Q: What surface does this nanobody cover on its target, a peptidase M28 domain-containing protein from Clostridia?

Target: MLVAHADTVWDKYYSSDPWKAYFEEKNMMHRIHRISIDGNIIRQGGSDVWGIGADDRAGCAMLWLLRKSGHSLLVTDGEEHGQIGAHFLMSNYPDIAEEINEHNYMIQLDRRNGNDYKTYSLPVTDEFRDYIESQTSFVDAGRTSRTDIVVLCRKICGVNFSVGYCNEHTGDEYLNIDHWLNTYNTVKSLLEKEQPRFPLKTFE

Starting nanobody: QVQLVESGGGLVQVGGSLRLSCVVSGSVDKILDSGWYRQAPGKRREMVADIDKGGGTFYAGSVKGRFTISRDNAKKTSYLQMNNVKPEDTGVYYCRLDSSGGYWGQGTQVTVSS

A: It covers the target's loops around R111–N113 and V139–T144, strand residues D116 and K118, and a helix bearing D130 and E133. Numbering is sequential along each chain, not an antibody scheme. All structures and mutation effects here come from computer prediction, not measurement.

Q: What happens with F58L/D98P in round one? In the binder's CDR2, F58 rests against target R143. In CDR3, D98 forms salt bridges with target R111 and R112 and a hydrogen bond with N113.

A: The predicted loss is large, and no reliable binding position emerges. Proline removes a charge suited to those arginines and constrains the backbone, though either mutation could be responsible.

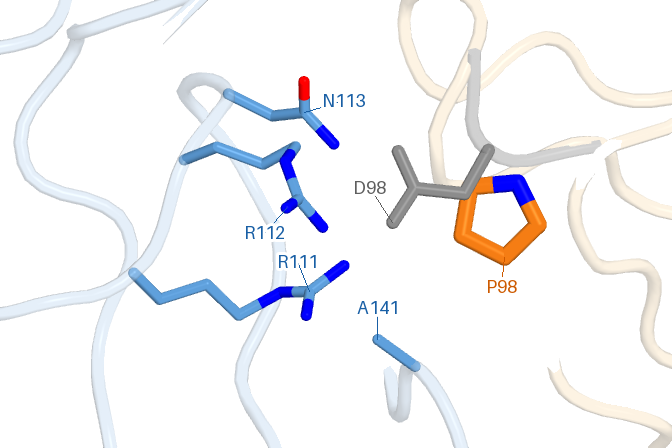
D98P overlaid on the earlier pose near target R111, R112 and N113, with the old side chain gray, the new one orange and target residues blue. Dashes in these pictures mark polar contacts in a single prediction; the description keeps to bonds found in a majority of the models.

Q: And D33E/R96L? D33 in CDR1 pairs with target K118. R96 in CDR3 pairs with target D116, leans on A141 and lies near the similarly charged R111.

A: The predicted effect is negative, and the binder's placement is uncertain. Leucine cannot keep the salt bridge to target D116, which may be the cost, but the mutations are not separated.

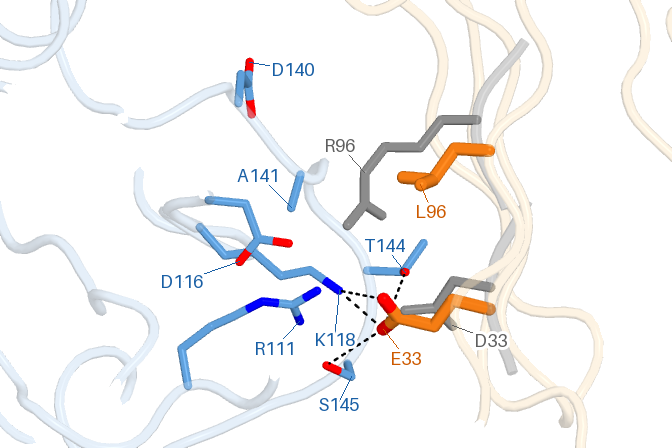
D33E/R96L near target R111, D116 and K118.

Q: What if the round is G56N/R96L? G56 in CDR2 only grazes target T144.

A: That brings a large predicted loss, again without a trustworthy pose. Suspicion falls on the shared R96L, although G56N may contribute.

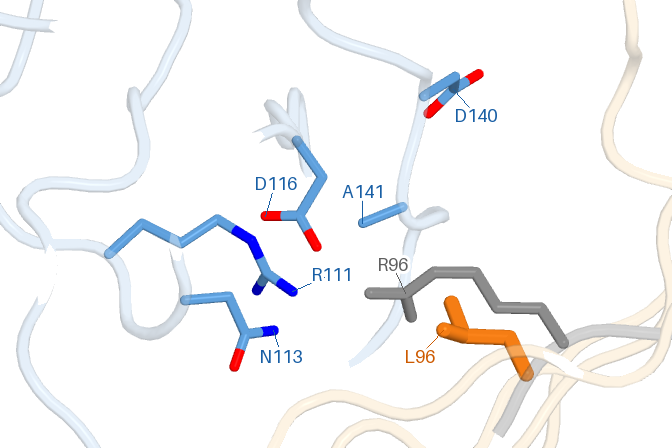
R96L near target R111, D116 and A141.

Q: How about D33E/S100N? D33 has its bridge to target K118, while S100 in CDR3 brushes target C166, N167 and Y174.

A: This is a predicted gain, and both mutations enter the running best. E33 keeps the bridge, N100 hydrogen-bonds to target N167, and the binder's G101 backbone bonds to target N113. Longer polar side chains may reach their partners more easily, but neither can claim the credit alone.

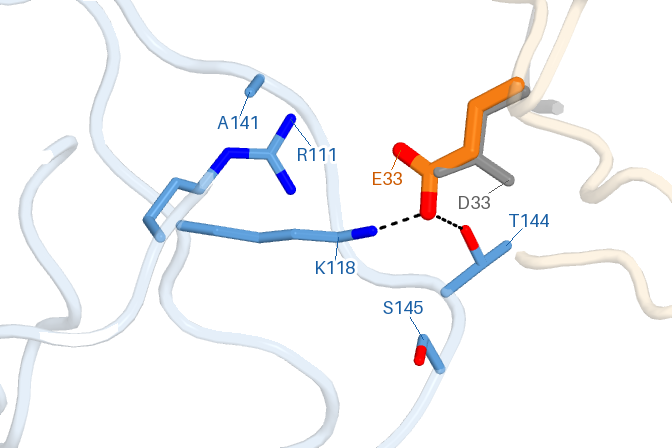
D33E near target R111, K118 and T144.

Q: What does R96Y do by itself, replacing the partner of target D116?

A: Its predicted effect is strongly negative. Tyrosine hydrogen-bonds to target D116 and still touches A141, while the binder's D50 loses contact with target G142. Together with the leucine rounds, this suggests that the position needs positive charge.

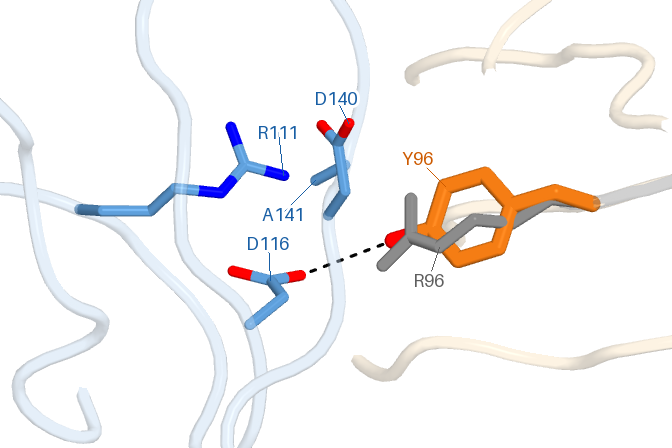
R96Y near target D116 and A141.

Q: And D98E? The aspartate engages target R111, R112 and N113, and now sits near the similarly charged D116.

A: The prediction is essentially unchanged, so D98 stays. Glutamate bridges to target R111 and lies against R112, but drops the N113 bond. Keeping the charge probably preserves what matters most.

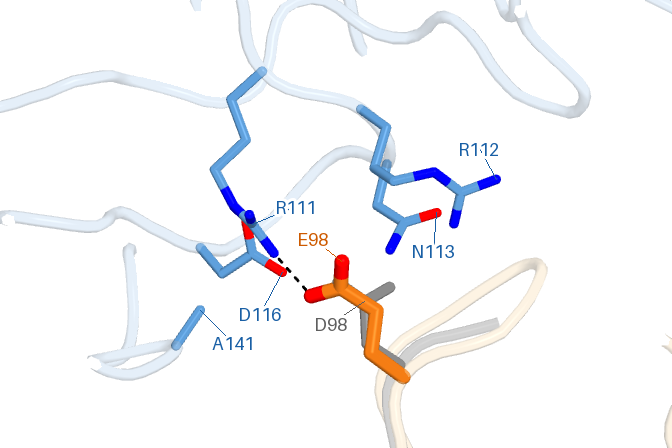
D98E near target R111, R112, N113 and D116.

Q: What about G56S/F58I? G56 skims target T144, and F58 now contacts target S121 as well as R143.

A: A predicted loss follows. S56 hardly touches the target, and I58 lies against target R143 and T144. The binder's Y37 and D50 lose hydrogen bonds to the target backbone at D140 and T144, respectively. Either mutation may disturb the fit along this loop.

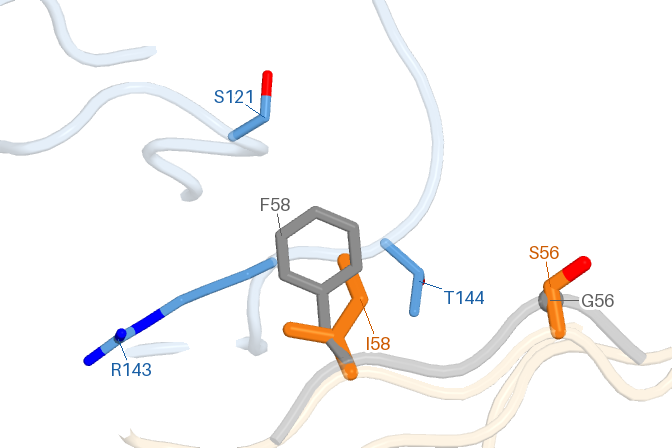
G56S/F58I near target S121, R143 and T144.

Q: G101 in CDR3 bonds to target N113 through its backbone. How does G101T fare?

A: The predicted effect is negative. Threonine makes only glancing contact with target N113, and neighboring N100 loses its bond to target N167. Glycine may permit a loop shape that a branched residue resists.

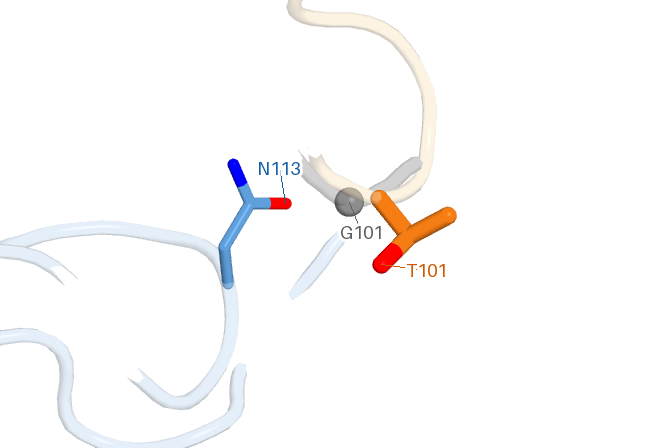
G101T beside target N113.

Q: In CDR2, D52 sits against target T144. What comes of D52F?

A: A large predicted loss. The ring touches target T144 and S145, while framework R44 loses packing against target E133. A bulky hydrophobe may suit this polar loop poorly, though the contacts do not explain so steep a drop.

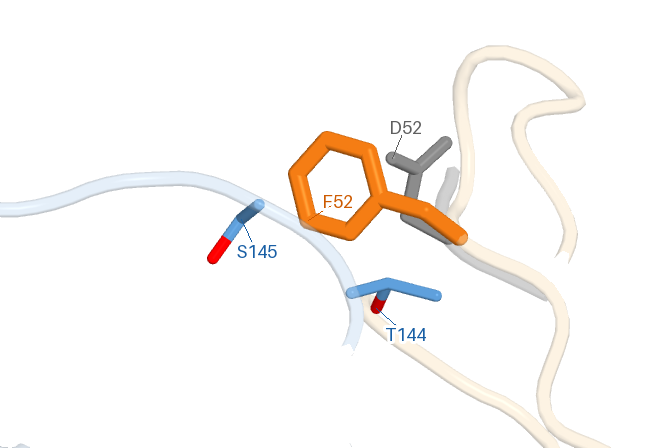
D52F near target T144 and S145.

Q: And E33F, at the residue paired with target K118?

A: That gives a predicted loss. The binder adopts a different pose, with F33 against target I41 and Y174. The acid probably helps hold the original orientation.

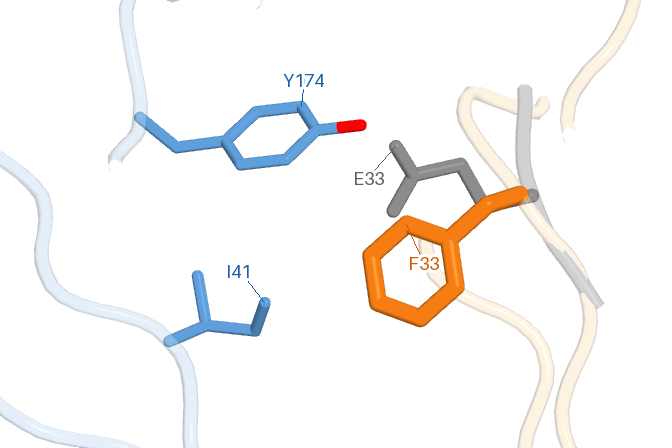
E33F near target I41 and Y174, with the old binder overlaid on the new pose.

Q: What does F58G do, removing the ring that lies on target S121 and R143?

A: The predicted effect is positive, and G58 joins the running best. It scarcely touches target R143 and T144. In the framework, M47 gains contact with target G142 and W104 with V139, while Y37 gives up some contacts and R44 loses its bridge to target D126. Less bulk may let the binder settle differently against the loop, which leucine and isoleucine might not allow, though neither appears alone.

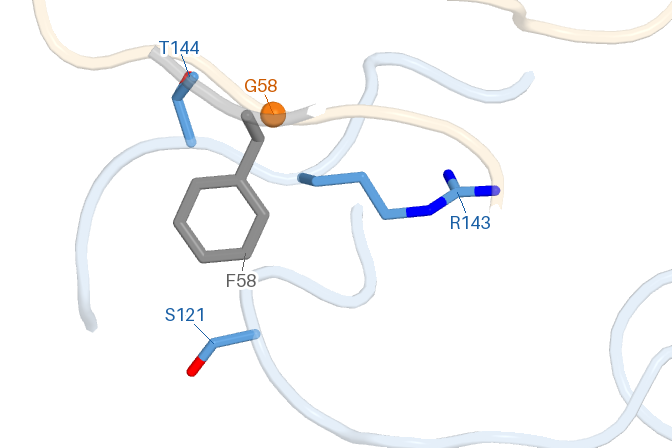
F58G near target S121, R143 and T144.

Q: How does D98E/G102V compare? D98 holds target R111, R112 and N113, while G102 in CDR3 has no lasting contact.

A: There is no clear predicted change, so neither is kept. E98 retains both salt bridges and V102 meets target N113. The binder gains hydrogen bonds to target S145, but N100 loses target N167 and E33 loses a bridge it has by now formed with target R111. These changes may cancel.

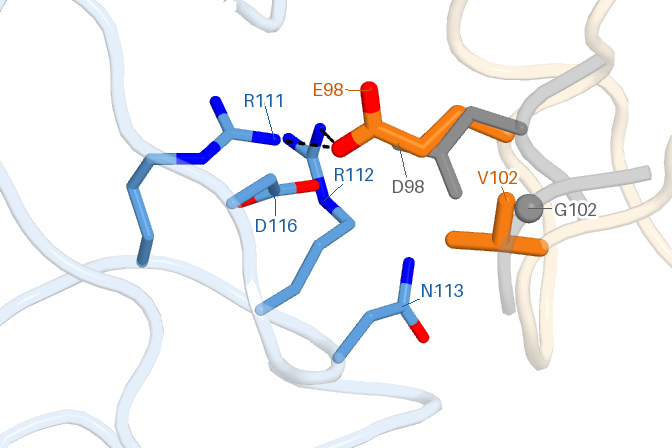
D98E/G102V near target R111, R112 and N113.

Q: And G54D/D98E, which changes that same aspartate and a CDR2 glycine with no regular target partner?

A: Here the predicted effect is negative. D54 finds no partner either, E98 keeps both bridges without the bond to target N113, and E33 trades target R111 for a hydrogen bond to T144. Since D98E is neutral in other rounds, G54D is the likelier cause, perhaps through loop shape.

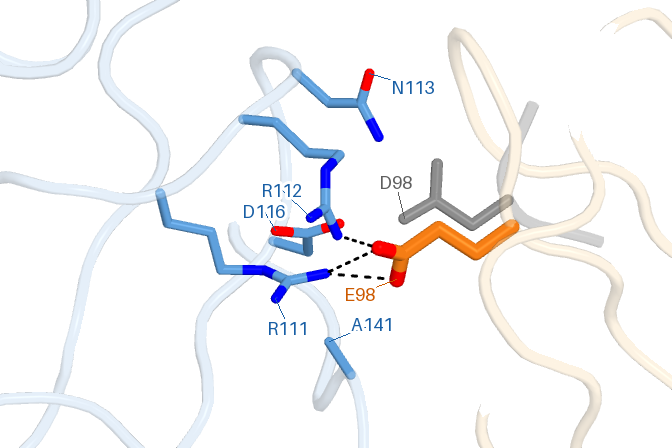
D98E near target R111, R112, N113 and D116.

Q: What about N100H/G101R? These binder residues hydrogen-bond to target N167 and N113, respectively.

A: The predicted loss is large. H100 contacts target N167, E168 and H169, with hydrogen bonds to the backbone. R101 loses the N113 bond and only skims the target, and R44 loses its bridge to target D130. Replacing glycine may again distort CDR3, now with positive charge near target R112, but histidine could share the blame.

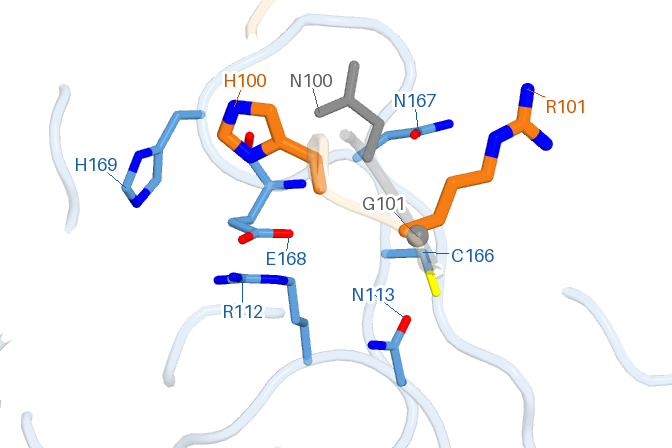
N100H/G101R near target R112, N113 and N167–H169, with the old binder overlaid on the new pose.

Q: D29 in CDR1 has no persistent target contact. What does D29P do?

A: The predicted effect is neutral, and it is not carried forward. Proline also stays clear of the target, which probably explains the tolerance.

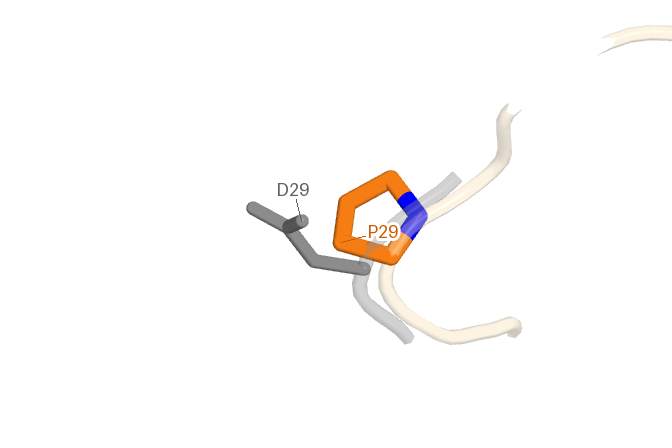
D29P, with no target residue close enough to show.

Q: And G102V alone, at the CDR3 glycine that lacks a steady partner?

A: The prediction hardly moves, so glycine stays. Valine rests on target N113, but N100 loses its bond to target N167, and R96 lies close to target R111. The added packing may simply offset those costs.

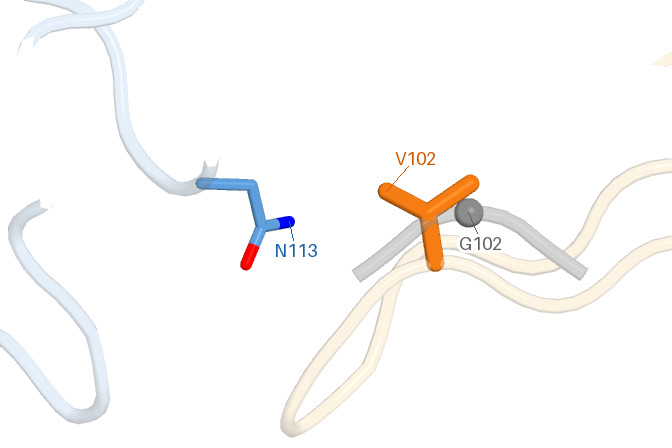
G102V beside target N113.

Q: Which design is best overall?

A: The one carrying D33E/F58G/S100N. Its predicted gain over the start is large, and confidence in the modelled interface is moderate.

Final nanobody: QVQLVESGGGLVQVGGSLRLSCVVSGSVDKILESGWYRQAPGKRREMVADIDKGGGTGYAGSVKGRFTISRDNAKKTSYLQMNNVKPEDTGVYYCRLDSNGGYWGQGTQVTVSS

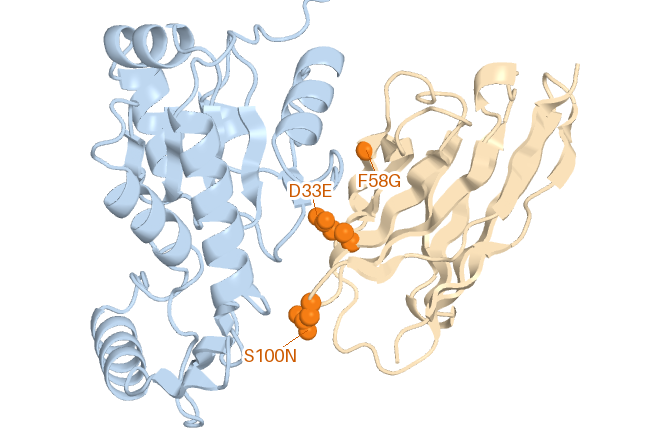
The final complex, with the target pale blue, the binder pale orange and the side chains that differ from the start as orange spheres.

Q: So what does this target want from a binder?

A: The predictions favor matched charges: an acid at binder position 33 for target K118, R111 and R112, either acid at 98 for those arginines, and arginine at 96 for target D116. They favor glycine at 58 and 101, with asparagine at 100 supported only alongside D33E.

The modelled interface also rests on binder Y37, D50 and D52 along the target's D140–T144 loop, R44 pairing with target D130 and E133, and nonpolar packing from L32, M47 and W104. Of these, only position 52 is varied.

The predictions argue against aromatic rings at binder positions 33 and 52, removing the charge at 96, and larger residues at 101. Extra contact offers little when it displaces existing salt bridges or hydrogen bonds.